# Reading a minibinder interface, mutation by mutation

The target is a bacterial NAD-dependent epimerase/dehydratase domain-containing protein.

Target sequence: MNVAIIGCGYVGNAVSRYWSQTLGLTVTATTTTPGRVENLEKIANRVMVVNGNDPEALKSVLQGQKTILLSVAAKDRDPQAYQLAYQKTAQTLATVLPQVPEVKQLIYTGSFGLYGDQNGATVDESSPVKPSSKNHEILYKAEQILLELASENLKVCILRLGGIYGPGREIVKIFSRMFGTTQAGNGRYPTAWIHLDDIIGAIEFVRQNQLEGIYNLVDNSNLTRRELIDLMCDKHDVPNVTWDVSQPNNRPYNVRVSNQKIQEAGYQFIHPQTLV

Starting binder sequence: SREEKYREVRRNGERLIERLARSSNPADRELLRELRRVFEEISDPDALVEALDEIARTIFGDIDQQLDEGPSPKDSPIYQAVRDQRRAIRRFMD

Structures and outcomes here are all computed, so each verdict rests on a prediction rather than a measurement.

## Trial 1: Q66F

Q: Binder Q66, in helix 3, rests on target I174 and hydrogen-bonds to target R177. What would you expect Q66F to do to binding, if anything?

A: Probably nothing: predicted binding is about the same, and the start remains the running best. The phenylalanine finds no lasting partner, suggesting that the glutamine's contacts are dispensable here.

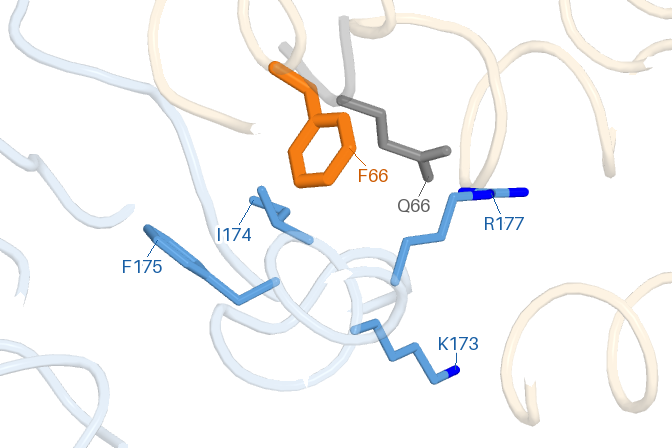
Q66F near target I174 and R177, with the old side chain gray, the new one orange and target residues blue. Here and below, any dashes link polar atoms that lie close in one sampled model; some don't hold up in repeat predictions, and the text doesn't count them.

## Trial 2: N25T+L67D

Q: Binder loop residue N25 touches target S176 and hydrogen-bonds to its backbone, while binder L67, in helix 3, lies against target R77. How does N25T+L67D compare with the running best?

A: It is predicted to bind more weakly, and cannot be placed reliably on the target. Either mutation could be responsible.

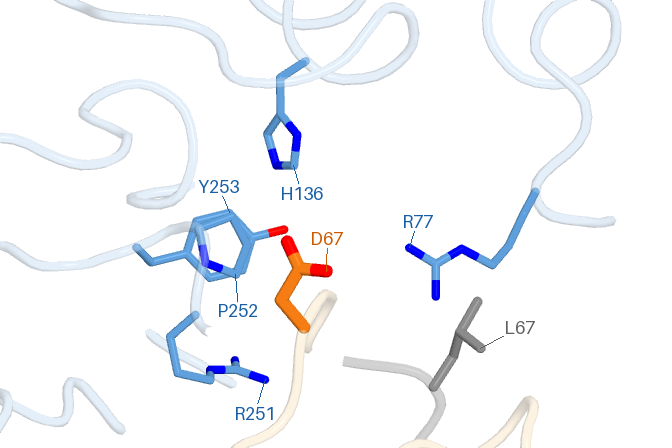
L67D near target R77 and Y253, with the variant laid onto the earlier design's pose.

## Trial 3: D28L

Q: Binder D28, in helix 2, forms a salt bridge with target R177. Should we prioritize D28L?

A: No, predicted binding falls, and no dependable pose emerges. Leucine cannot pair with arginine's positive charge, so the lost salt bridge is a likely cause.

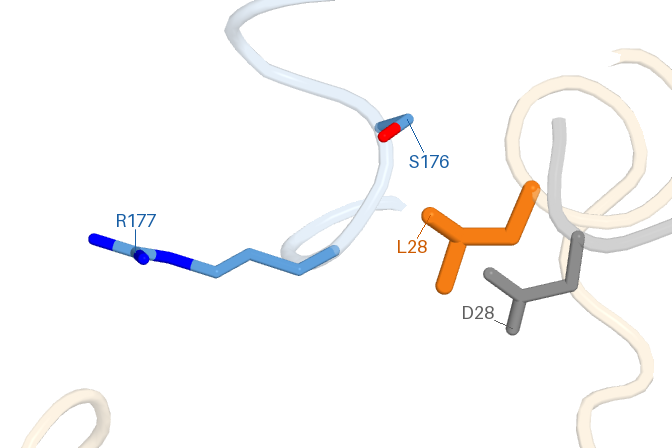
D28L beside target S176 and R177.

## Trial 4: D64E+L67M

Q: Binder D64 and L67, in helix 3, both touch target R77, and the aspartate's backbone hydrogen-bonds to it. How does D64E+L67M change binding?

A: It erodes predicted binding and leaves the binder's placement uncertain. Both mutations preserve chemical character but lengthen the side chain, which may spoil the fit; their effects cannot be separated.

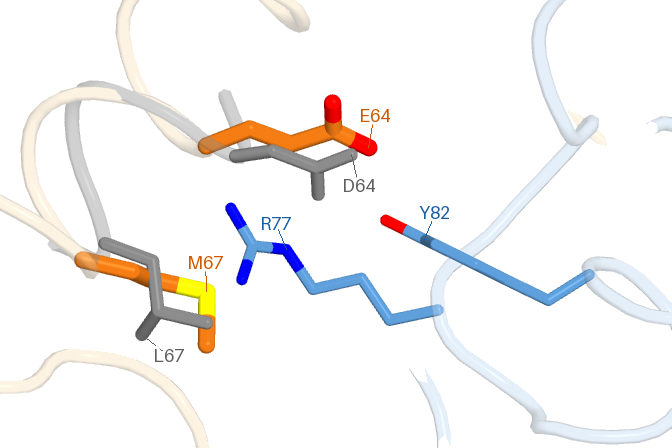
D64E+L67M beside target R77 and Y82.

## Trial 5: N25E

Q: Return to binder N25 and its hydrogen bond to the backbone of target S176. What would you expect N25E to do to binding?

A: Probably weaken it: the variant ranks lower, with no convincing pose. Glutamate cannot ordinarily donate a hydrogen bond as asparagine does, which may explain the loss.

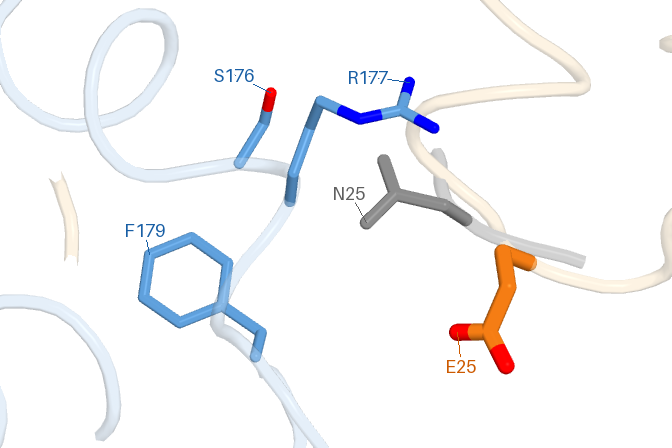
N25E near target S176, R177 and F179.

## Trial 6: M93V

Q: Binder M93, in helix 4, sits against target T33, G35 and R36. How does M93V bind compared with the running best?

A: More weakly, by prediction, and its position on the target is unresolved. Short, branched valine probably cannot reach the surface that flexible methionine covers.

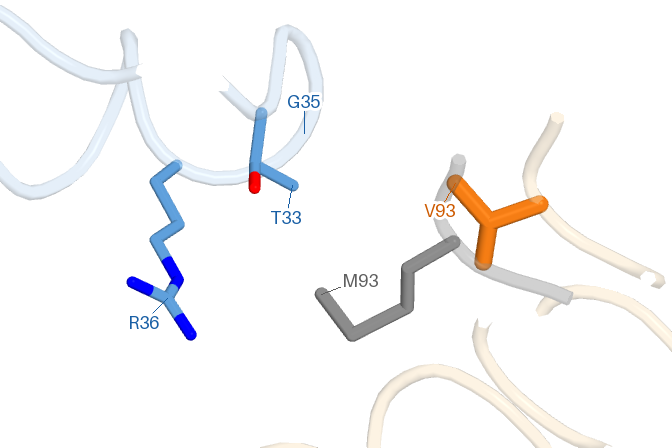
M93V beside target T33, G35 and R36.

## Trial 7: D53W

Q: Binder D53, in helix 3, makes a salt bridge with target R36. Does D53W deserve priority when we choose binders to make?

A: No, computed binding drops, and the complex cannot be modelled with confidence. The missing negative charge, tryptophan's bulk or both could be to blame.

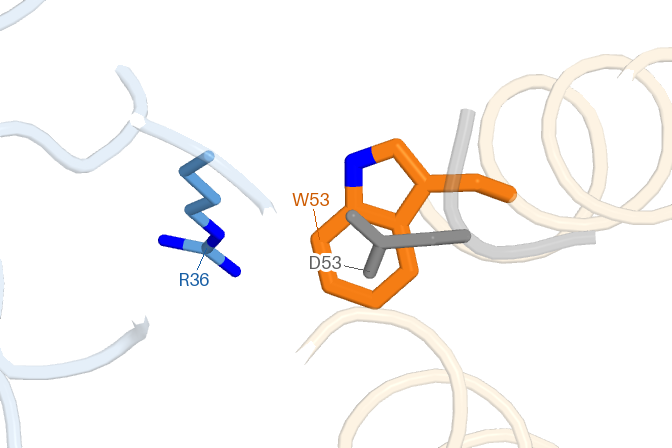
D53W beside target R36.

## Trial 8: D62V

Q: Binder D62, in helix 3, leans on target R169. How does D62V change binding?

A: It boosts predicted binding greatly and becomes the running best. Valine touches both target R169 and K173, probably suiting their hydrocarbon stems better than aspartate does. Binder Y79 and R83 also gain contacts with target R77 and D76 respectively, although binder E30 loses its salt bridge to target K173.

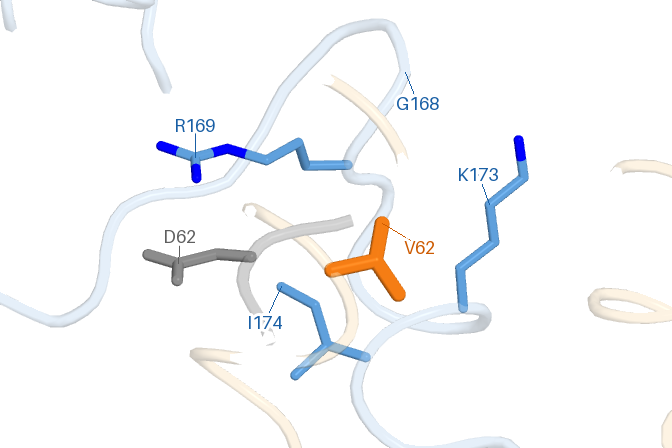
D62V among target G168, R169, K173 and I174.

## Trial 9: G61Y

Q: Binder G61, in helix 3, only grazes target R169. What, if anything, should G61Y do to binding strength?

A: Probably nothing: the prediction is about level, so glycine stays. Tyrosine meets target I164, R169 and I174 and hydrogen-bonds to the I164 backbone. However, binder V62 loses contact with target R169, among other shifts, so gains and losses may cancel.

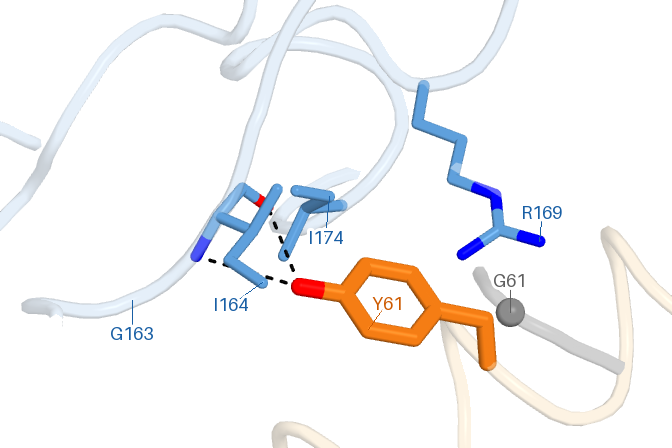
G61Y near target I164, R169 and I174.

## Trial 10: Y79F

Q: Binder Y79, in helix 4, touches target R77 and hydrogen-bonds to its backbone. How does Y79F compare with the running best?

A: It is predicted to bind about equally and is not kept. Without the hydroxyl the hydrogen bond disappears, and the ring instead meets a different target arginine, R177. That contact and the restored bridge from binder E30 to target K173 may compensate.

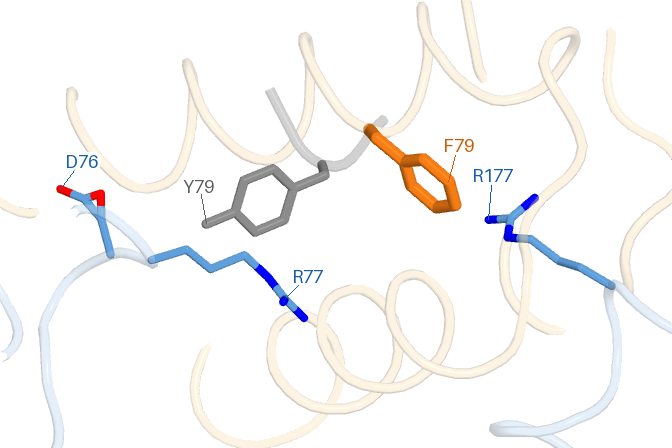
Y79F with target D76, R77 and R177.

## Trial 11: R57E+D64H

Q: In helix 3, binder R57 lies near target R36, while binder D64 rests on target R77 with a backbone hydrogen bond and, now, a salt bridge. Should we prioritize R57E+D64H?

A: Yes, predicted binding rises, and both mutations join D62V in the running best. Glutamate replaces a like-charge encounter with a salt bridge to target R36. Histidine trades the bridge to target R77 for a hydrogen bond and keeps the other contacts. Relieved repulsion is a plausible reason, but neither mutation is tested alone.

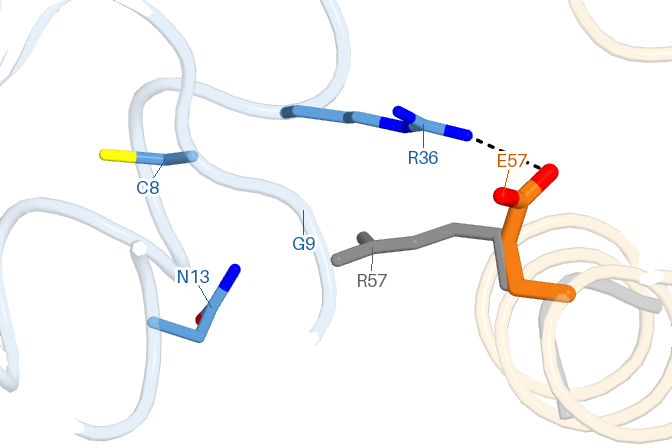
R57E near target G9, N13 and R36.

## Trial 12: N25S

Q: Binder N25 now hydrogen-bonds to both the backbone and side chain of target S176. How does N25S change binding?

A: It leaves predicted binding about as it is, so asparagine stays. Serine's hydroxyl still hydrogen-bonds to target S176, which may be enough.

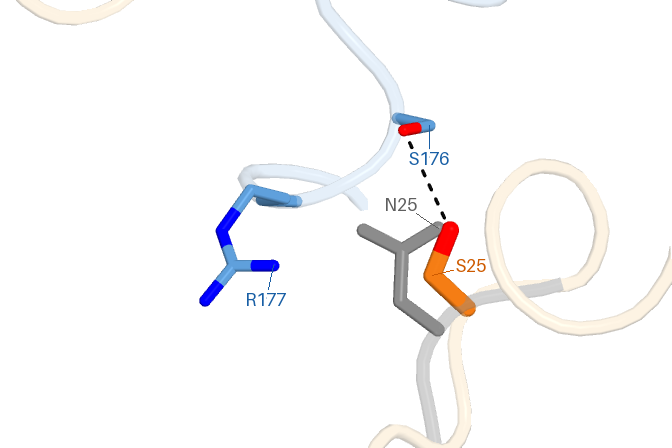
N25S beside target S176 and R177.

## Trial 13: P71I

Q: Binder P71, in the loop after helix 3, currently touches target N250. What would you expect P71I to do to binding?

A: Probably strengthen it: the prediction improves, and P71I enters the running best. Isoleucine settles against target I174, F175, R177 and M178, a largely hydrophobic patch whose burial likely helps. New hydrogen bonds also link binder E69 to target Y253 and binder S72 to target R177.

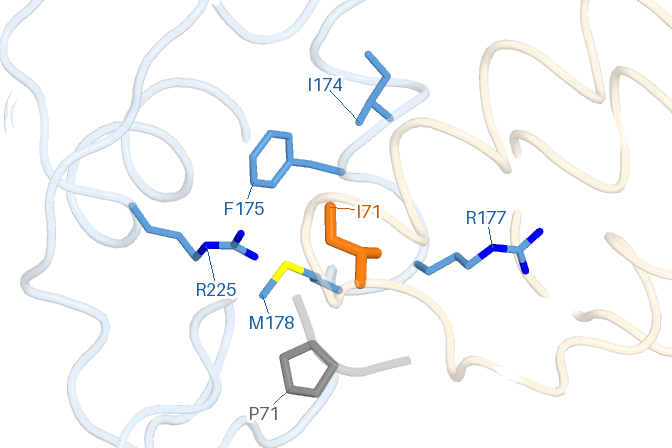
P71I near target I174, F175, R177 and M178, with the old binder laid onto the new pose.

## Trial 14: E50V

Q: Binder E50, in helix 3, makes glancing contact with target N39. How does E50V bind compared with the running best?

A: Much the same, as computed, and it is not carried forward. Valine also only brushes target N39, suggesting that this position contributes little.

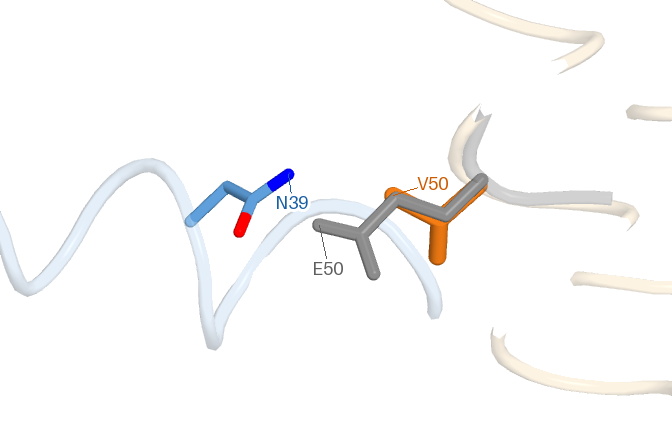
E50V near target N39.

## Trial 15: N25Y+D28E

Q: Binder N25 hydrogen-bonds to target S176, and binder D28 pairs with target R177. Should N25Y+D28E get priority?

A: There is no particular reason: predicted binding is about unchanged, and the running best stands. Tyrosine touches both target residues and hydrogen-bonds to the R177 backbone, while glutamate preserves the salt bridge. Binder Q66 and I71 lose contacts with that arginine, perhaps offsetting any gain.

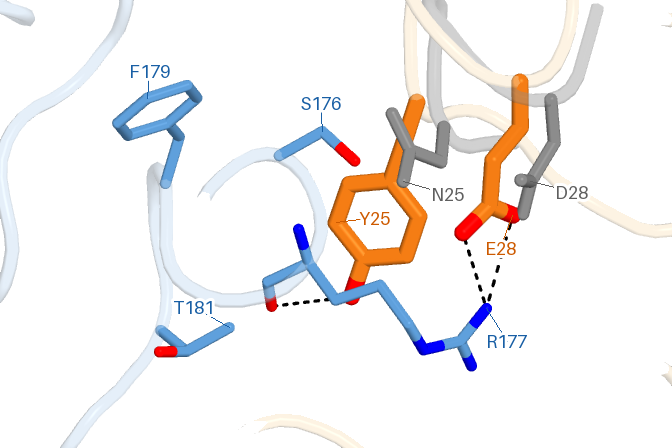
N25Y+D28E near target S176, R177 and F179.

## Trial 16: E57W+G61D

Q: Binder E57 forms a salt bridge with target R36, and binder G61 scarcely reaches target R169. How does E57W+G61D change binding?

A: It erodes predicted binding and is set aside. Tryptophan rests on target G9, and aspartate gains a salt bridge to target R169. Losing the bridge to target R36 may outweigh both, though either mutation could be at fault.

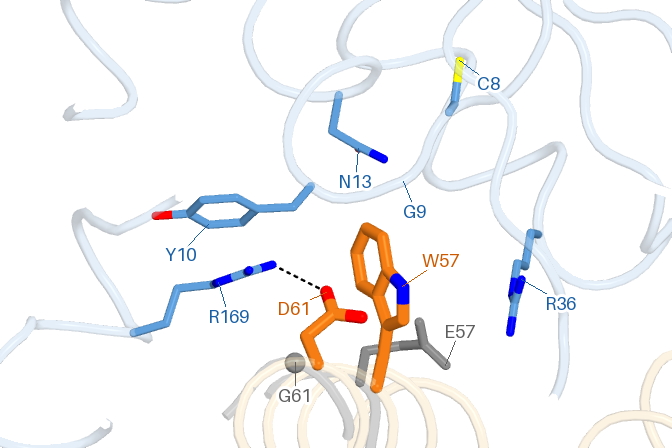
E57W+G61D with target G9, R36 and R169.

## Trial 17: R86H

Q: Binder R86, in helix 4, hydrogen-bonds to the backbone of target K75. What would you expect R86H to do to binding?

A: Probably weaken it: the prediction worsens, so arginine stays. Histidine merely skims target R36 and is likely too short for the original bond. Binder N25 and F60 also lose their contacts with target S176 and D76 respectively.

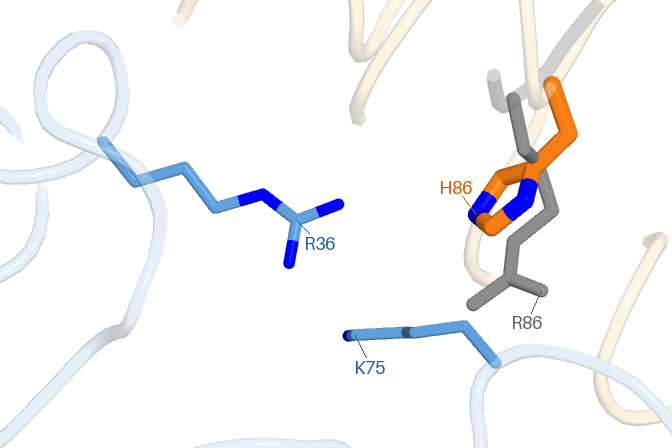
R86H near target R36 and K75.

## What this target wants from a binder

The best design overall carries R57E+D62V+D64H+P71I and is predicted to bind far better than the start.

Final binder sequence: SREEKYREVRRNGERLIERLARSSNPADRELLRELRRVFEEISDPDALVEALDEIAETIFGVIHQQLDEGISPKDSPIYQAVRDQRRAIRRFMD

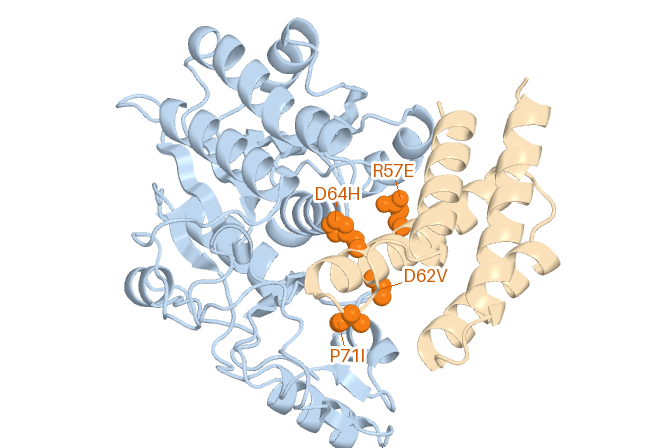
The whole final complex, with the target pale blue, the binder pale orange and side chains that differ from the start as orange spheres.

The predictions favor branched hydrophobic side chains at binder positions 62 and 71: valine against target R169, and isoleucine on the patch around target I174, F175 and M178. Each is supported by a single mutation.

They also favor acids facing the target's arginines, with binder D28 opposite target R177 and binder D53 and E57 opposite target R36. Binder H64 holds target R77, though its benefit cannot be separated from that of binder E57. In helix 4, long side chains appear to matter, with binder R86 reaching the backbone of target K75 and binder M93 covering target T33 and G35. Binder position 25 tolerates asparagine, serine or, alongside D28E, tyrosine, all potential hydrogen-bond donors.

The predictions argue against swapping those paired acids for hydrophobic residues, shortening binder residues 86 or 93, or placing glutamate at binder position 25. Changing binder L67 calls for caution, since both paired mutations involving it rank lower. Finally, as G61Y shows, added local contacts need not improve predicted binding, so judge each mutation across the whole interface.